The target is a bacterial winged helix-turn-helix transcriptional regulator: MKTRENNTPALTREALESAAHCLRTLAHPIRLQIVALLLSDELTVGDLASACQVTPAAASTHLGLMKDRGILRAERRGREVYYLVDETAVSGIIDCLRNRFGQK

The starting binder is a nanobody: QVQLQESGGGLVQAGGSLRLSCAASGSIFRILTMGWYRQAPGKQRELVAHSFIGGTTRYADSVKGRFTISRDNAKNTVYLQMNSLKPEDTAVYYCNARVLTGFGDLEEYWGQGTQVTVSS

In silico complex, binder last:
Amino acid sequence: MKTRENNTPALTREALESAAHCLRTLAHPIRLQIVALLLSDELTVGDLASACQVTPAAASTHLGLMKDRGILRAERRGREVYYLVDETAVSGIIDCLRNRFGQK
Amino acid sequence: QVQLQESGGGLVQAGGSLRLSCAASGSIFRILTMGWYRQAPGKQRELVAHSFIGGTTRYADSVKGRFTISRDNAKNTVYLQMNSLKPEDTAVYYCNARVLTGFGDLEEYWGQGTQVTVSS
């Protein structure tokens, strides 16, 4: 059984609560797909809706939820709004999911 | 497997026009992006234009106003209209597609390239 290493950051109670909140927010197939795509490309709501095969309204609802919970931020570029991944842990989470559940 | 079939390259005088086409075929679930990159001798491959599944387009600064990308999602085909061509546009043009493989994963495919040569 491995013990923690000396330079490993401690998971305080507050850190665990924040991590659980992030994971609950990501616990939906469409939201996982959205964040995976946003790590690779800068996409509009319309592009995301088409890629995920949901309505633009449904995509906007998922995006708004993730923005309100700190996973994404919105950035205005001209008349379009782009969503960007703001939570630094998301890339590691998606990589972990790809390694465990991905097709080779 | 996905195959990209390019057409439309060739030799043209400066100021002229060419239209490139690229059709994707094979086991295609859904194509996120289709677009064009180019590579001149001794230079790195660079983005020319992307067309995204929802209709968004993106262009390199050097081609804005002169090149127009369009996409027919029903035919999995992308077109590049190249107007006001300059000798600096001389390069091998590669079709690129990023394809969704179900559950959010992307696979990238490249065409074999087509030569565009713009003479003075």

Residues are numbered sequentially along each chain, not by an antibody scheme. The nanobody's three binding loops, CDR1 to CDR3, initially meet a helical stretch of the target carrying Asp47, Ser50 and Ala51, the neighbouring loop from Asp41 to Thr44, and Gln53 and Arg98. Every structure and effect described here comes from computer prediction, not measurement.

Each candidate carries substitutions in the nanobody and is compared with the incumbent, the best design so far.

Problem: What would you expect leucine in place of Phe103 to do to binding?

Solution: Probably nothing. Neither side chain at this CDR3 position holds a steady contact with the target, so the starting design stays.

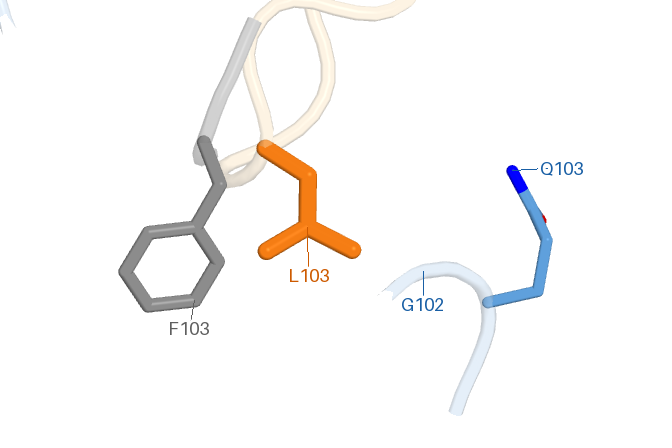
Leucine in place of Phe103 beside target Gly102 and Gln103, with old side chains gray, new ones orange and target residues blue. In every panel, a dashed line is a polar contact in that particular model; the text follows the consensus of the predictions, so the two can differ.

Problem: Give a verdict on tyrosine in place of Phe52, Arg58 and Arg98, with asparagine in place of Leu100: tighter, looser or the same?

Solution: Looser, by prediction, with no reliable placement on the target. The two nanobody arginines form salt bridges with target Glu42 and Asp41, which neutral tyrosine cannot replace. That may matter, but no substitution can be singled out.

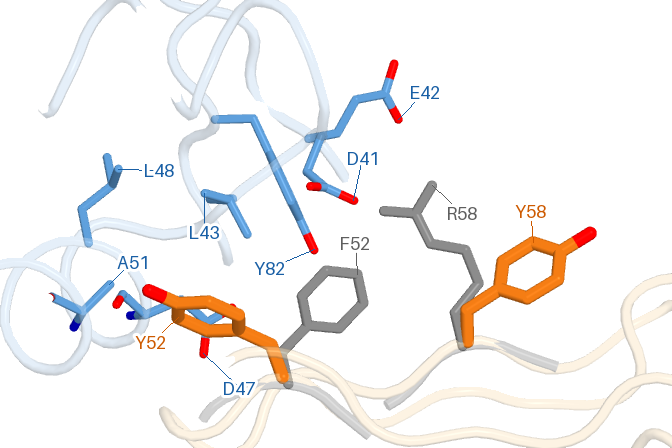
Tyrosine in place of Phe52 and Arg58, overlaid on the incumbent's pose near target Glu42, Leu43 and Asp47.

Problem: Is the candidate with phenylalanine in place of Leu100 predicted to bind better?

Solution: No, predicted comparable. The larger CDR3 side chain keeps target Ala51 and reaches Leu37. However, CDR1 loses a hydrogen bond to target Gln53 and its packing against Leu43, perhaps cancelling the gain.

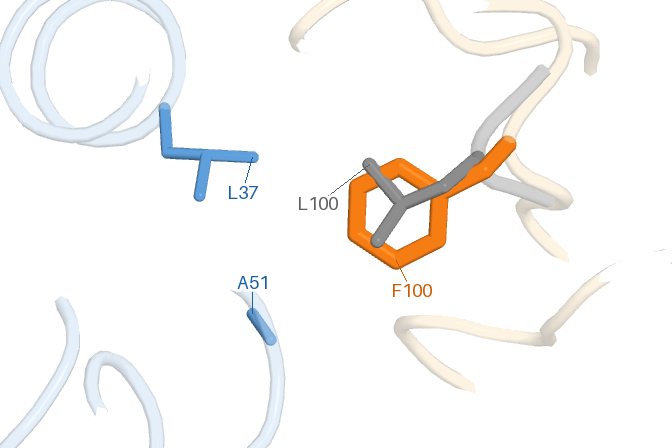
Phenylalanine in place of Leu100, with target Leu37 and Ala51.

Problem: How would you rate glycine in place of Arg30 and Leu32, valine in place of Ile53 and tyrosine in place of Asp105?

Solution: Harmful, most likely, and the binding position becomes uncertain. The glycines remove CDR1 side chains that touch target Ala51, Gln53 and Leu43, while tyrosine lacks the charge Asp105 pairs with target Arg98. These losses may add up.

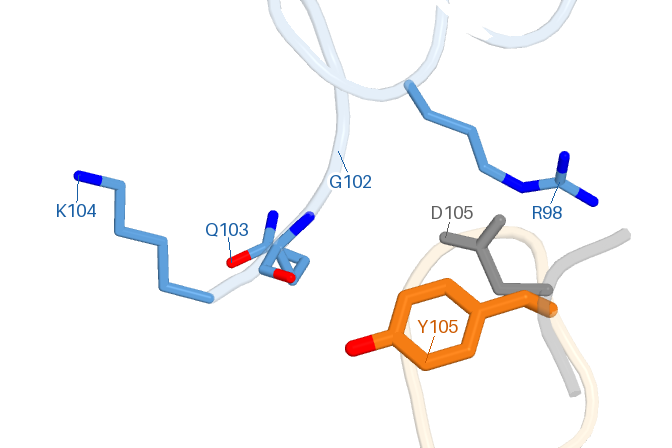
Tyrosine in place of Asp105, overlaid on the incumbent's pose near target Arg98 and Gln103.

Problem: Is the candidate with phenylalanine in place of Leu106 better than the incumbent, worse or the same?

Solution: Predicted about the same. In CDR3, leucine only grazes target Ser40 and Asp41, whereas the ring rests against Ser40. Meanwhile, CDR1 gives up a hydrogen bond to target Ala51 and its contact with Leu43, possibly an even trade.

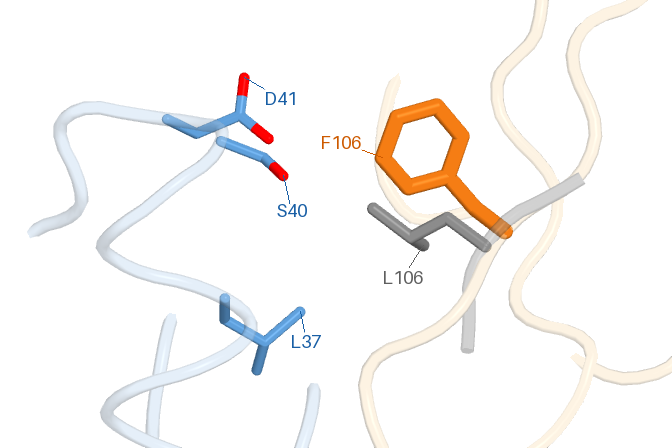
Phenylalanine in place of Leu106, with target Leu37, Ser40 and Asp41.

Problem: What should proline in place of Leu32, glutamate in place of Gly54, glutamate in place of Asp105 and isoleucine in place of Leu106 do to binding?

Solution: Probably weaken it. No dependable complex emerges. The backbone of Gly54 in CDR2 hydrogen-bonds to target Asp47, so glutamate could bring two negative charges together. Proline may also distort CDR1.

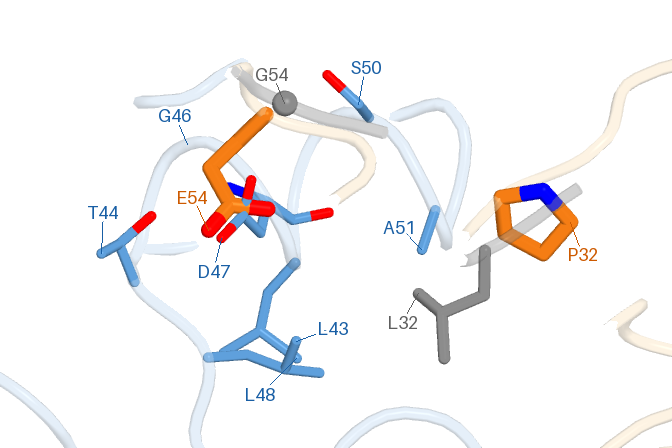
Glutamate in place of Gly54 and proline in place of Leu32, overlaid on the incumbent's pose near target Leu43 and Asp47.

Problem: Tighter, looser or the same with arginine in place of Phe52, histidine in place of Gly55, aspartate in place of Arg58 and threonine in place of Leu106?

Solution: Predicted looser, without a settled pose. Aspartate reverses the charge that pairs with target Glu42, and arginine replaces a ring lying against target Leu43 and Asp47. Either could contribute.

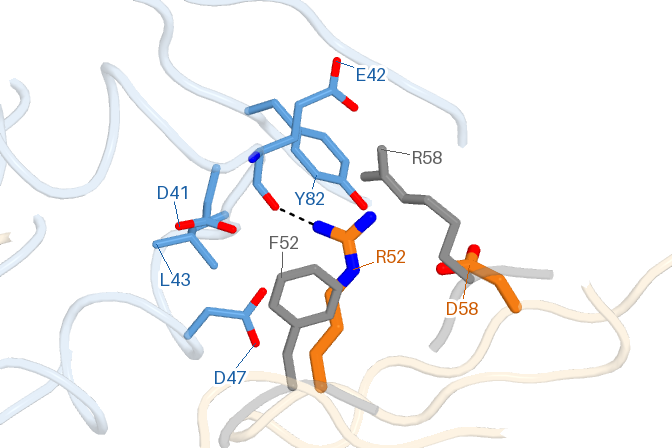
Arginine in place of Phe52 and aspartate in place of Arg58, with target Glu42, Leu43 and Asp47.

Problem: Does arginine in place of Gly104 make a better predicted binder?

Solution: No, predicted worse, and its placement is unreliable. This CDR3 glycine skims target Gln33, Ala36 and Arg98. A long, positive side chain may lack room there, be repelled by that arginine, or disturb a turn that needs glycine's flexibility.

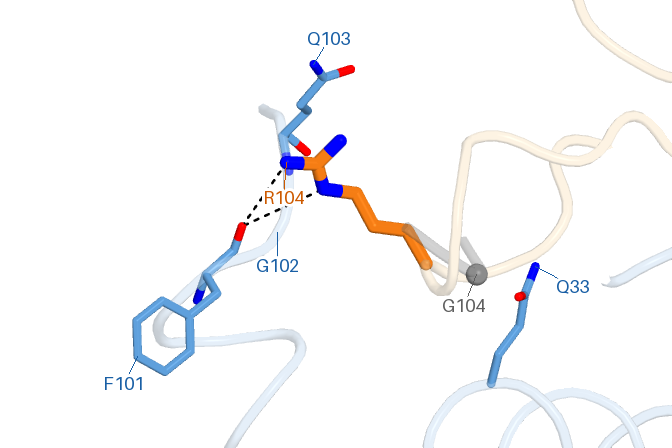
Arginine in place of Gly104, with target Gln33 and Phe101.

Problem: How do you rate proline in place of Leu32, arginine in place of Phe52, glutamine in place of Ile53 and threonine in place of Gly55?

Solution: Most likely harmful, with no trustworthy pose. The original residues at 32, 52 and 53 lay nonpolar surface over target Leu43, Asp47, Ser50 and Ala51. Replacing them together plausibly breaks up that patch.

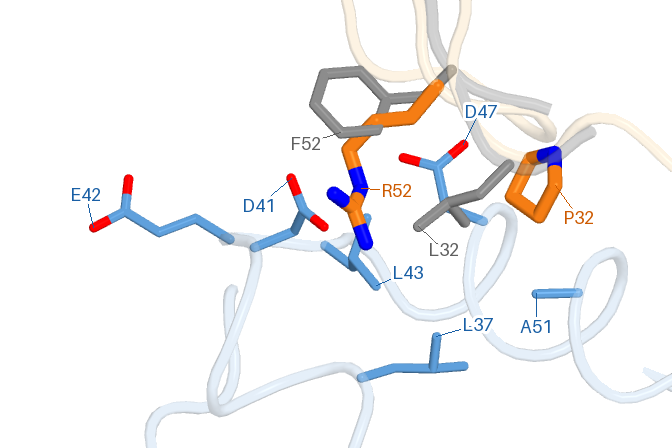
Arginine in place of Phe52 and proline in place of Leu32, overlaid on the incumbent's pose near target Leu43, Asp47 and Ala51.

Problem: Better, worse or the same with asparagine in place of Arg30?

Solution: About the same, by prediction. This CDR1 arginine lies against target Gln53 and Ala51, hydrogen-bonding to the former and to the latter's backbone. Asparagine hardly reaches either, suggesting that those bonds are dispensable.

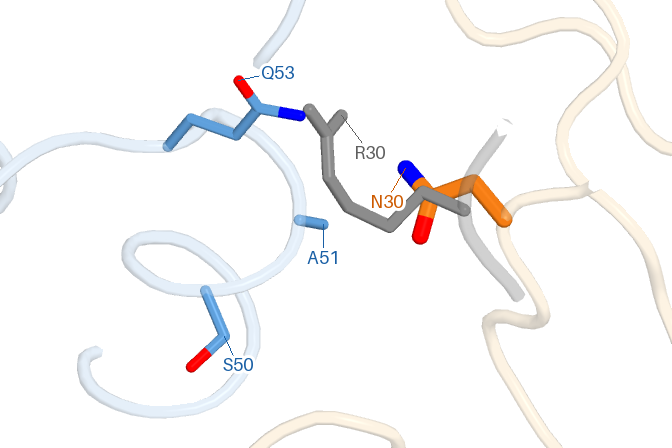
Asparagine in place of Arg30, with target Ala51 and Gln53.

Problem: What do you expect from histidine in place of Arg30, leucine in place of Phe52, glutamine in place of Ile53 and glycine in place of Leu106?

Solution: Probably weaker binding, with the complex left uncertain. Ile53 fits against target Asp47, Ser50 and Ala51, where polar glutamine may sit poorly, though its effect is not isolated. The starting design is still the incumbent.

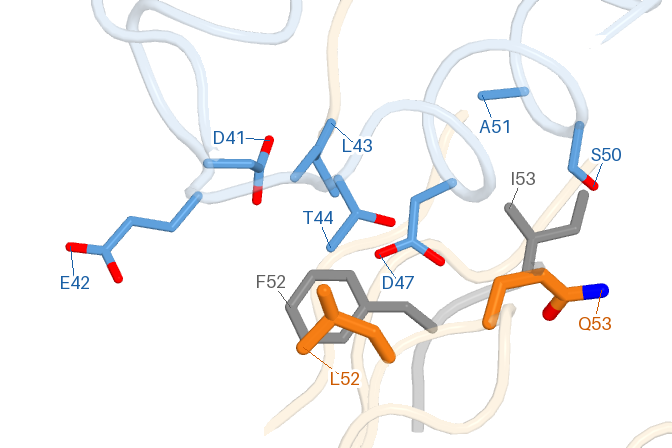
Leucine in place of Phe52 and glutamine in place of Ile53, with target Leu43, Asp47, Ser50 and Ala51.

Problem: Give a verdict on isoleucine in place of Arg30: tighter, looser or the same?

Solution: Predicted tighter, and this candidate becomes the incumbent. Isoleucine gives up arginine's hydrogen bonds but still rests against target Gln53. Over in CDR3, Phe103 now settles against target Ile94, Leu97 and Arg98. Since asparagine brings no gain, the branched nonpolar side chain seems to matter, although the contacts do not explain how it influences CDR3.

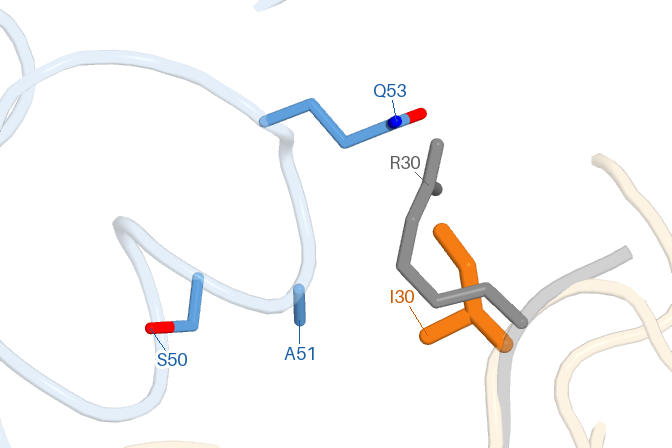
Isoleucine in place of Arg30, with target Ser50, Ala51 and Gln53.

Problem: With Ile30 present, is leucine in place of Phe103 predicted to bind better?

Solution: Yes, predicted better, and it is carried forward. Leucine keeps the ring's contacts with target Leu32, Ile94, Leu97 and Arg98, adds Gln33 and Ala36, and hydrogen-bonds through its backbone to Arg98. The backbones of nanobody Gly102 and Gly104 also bond to target Gln33.

The smaller side chain apparently lets the loop seat more closely. The same substitution probably makes no difference earlier because position 103 is not yet engaged.

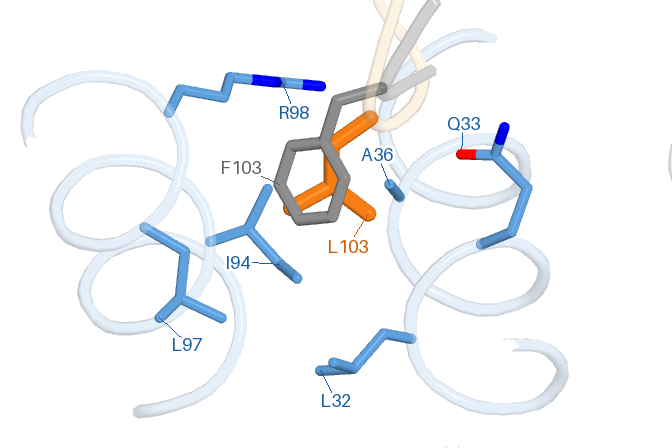
Leucine in place of Phe103, with target Leu32, Gln33, Ala36, Ile94, Leu97 and Arg98.

Problem: How would you rate phenylalanine in place of Leu32 and Leu106, leucine in place of Phe52 and glutamate in place of Asp105?

Solution: Beneficial, most likely, and all four join the incumbent. Phe32 adds target Ala51 to its Leu43 contact, while Leu52 lets go of Leu43 and keeps Asp47. Phe106 reaches target Leu37, and Glu105 lies against target Arg98 without aspartate's salt bridge.

Nanobody Arg58 takes over target Asp41 from nanobody Arg98, and the Gly104 backbone gains a bond to target Arg98. Broader nonpolar packing may explain the gain, but the credit belongs to the set.

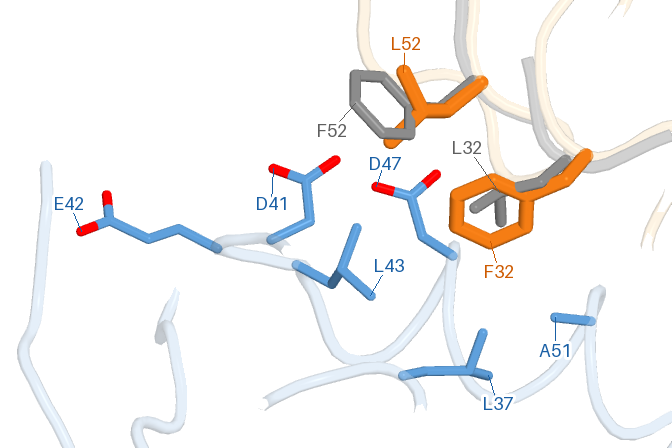
Phenylalanine in place of Leu32 and leucine in place of Phe52, with target Leu43, Asp47 and Ala51.

Problem: Is serine in place of Phe29 better, worse or the same?

Solution: Predicted much the same. Neither residue at this CDR1 position makes lasting contact with the target, and the incumbent stays.

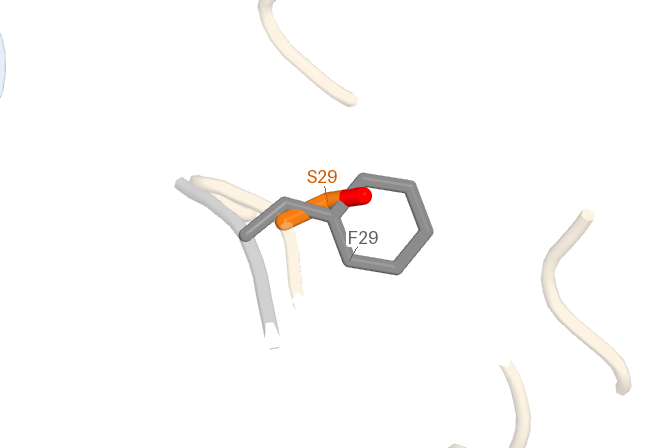
Serine in place of Phe29, with no target residue near enough to draw.

Problem: What would you expect tryptophan in place of Leu103 to do to binding?

Solution: Probably weaken it greatly, so leucine stays. Tryptophan still touches target Gln33, Ala36, Ile94 and Leu97 but loses Leu32 and Arg98. The backbone hydrogen bonds from positions 102 and 104 to Gln33 and from 103 to Arg98 disappear. The double ring seems too bulky for the pocket.

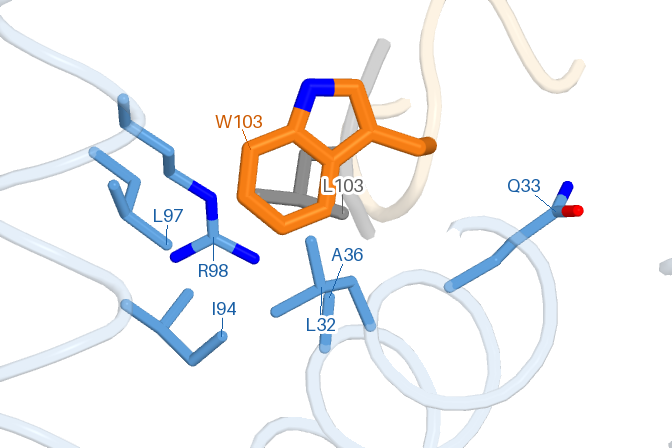
Tryptophan in place of Leu103, with target Leu32, Gln33, Ala36, Ile94, Leu97 and Arg98.

The best design carries Ile30, Phe32, Leu52, Leu103, Glu105 and Phe106. It has a confidently modelled interface and is predicted to bind far better than the start: QVQLQESGGGLVQAGGSLRLSCAASGSIFIIFTMGWYRQAPGKQRELVAHSLIGGTTRYADSVKGRFTISRDNAKNTVYLQMNSLKPEDTAVYYCNARVLTGLGEFEEYWGQGTQVTVSS

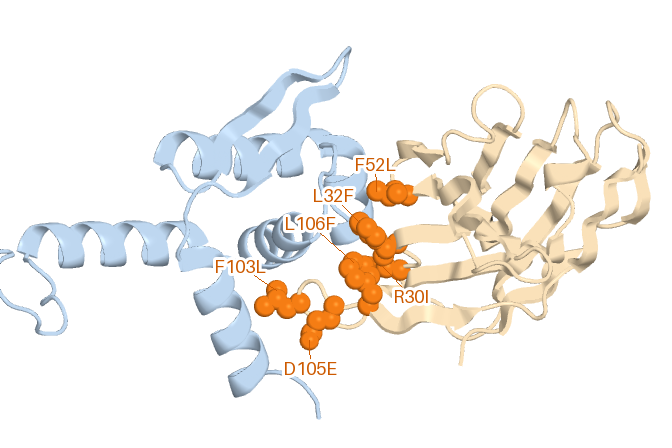
The final complex, with the target pale blue, the nanobody pale orange and substituted side chains as orange spheres.

The predictions favor a binder that fills the pocket lined by target Leu32, Ala36, Ile94 and Leu97 with a medium-sized nonpolar side chain. Leucine at nanobody position 103 does best, flanked by glycines whose backbones bond to target Gln33 and Arg98. They also favor isoleucine at 30 and, as a group, nonpolar residues at 32, 52, 53 and 106 covering target Leu37, Leu43, Ala51 and their neighbours.

On the acidic side, the favored design keeps nanobody Gly54, Gly55 and Thr56 hydrogen-bonded to target Asp47, and a positive Arg58 beside target Asp41 and Glu42. The predictions argue against tryptophan at 103 and arginine at 104. Less certainly, since these changes appear only in combinations, they discourage glycine or proline at 32, polar replacements at 52 and 53, and acidic residues at 54 and 58.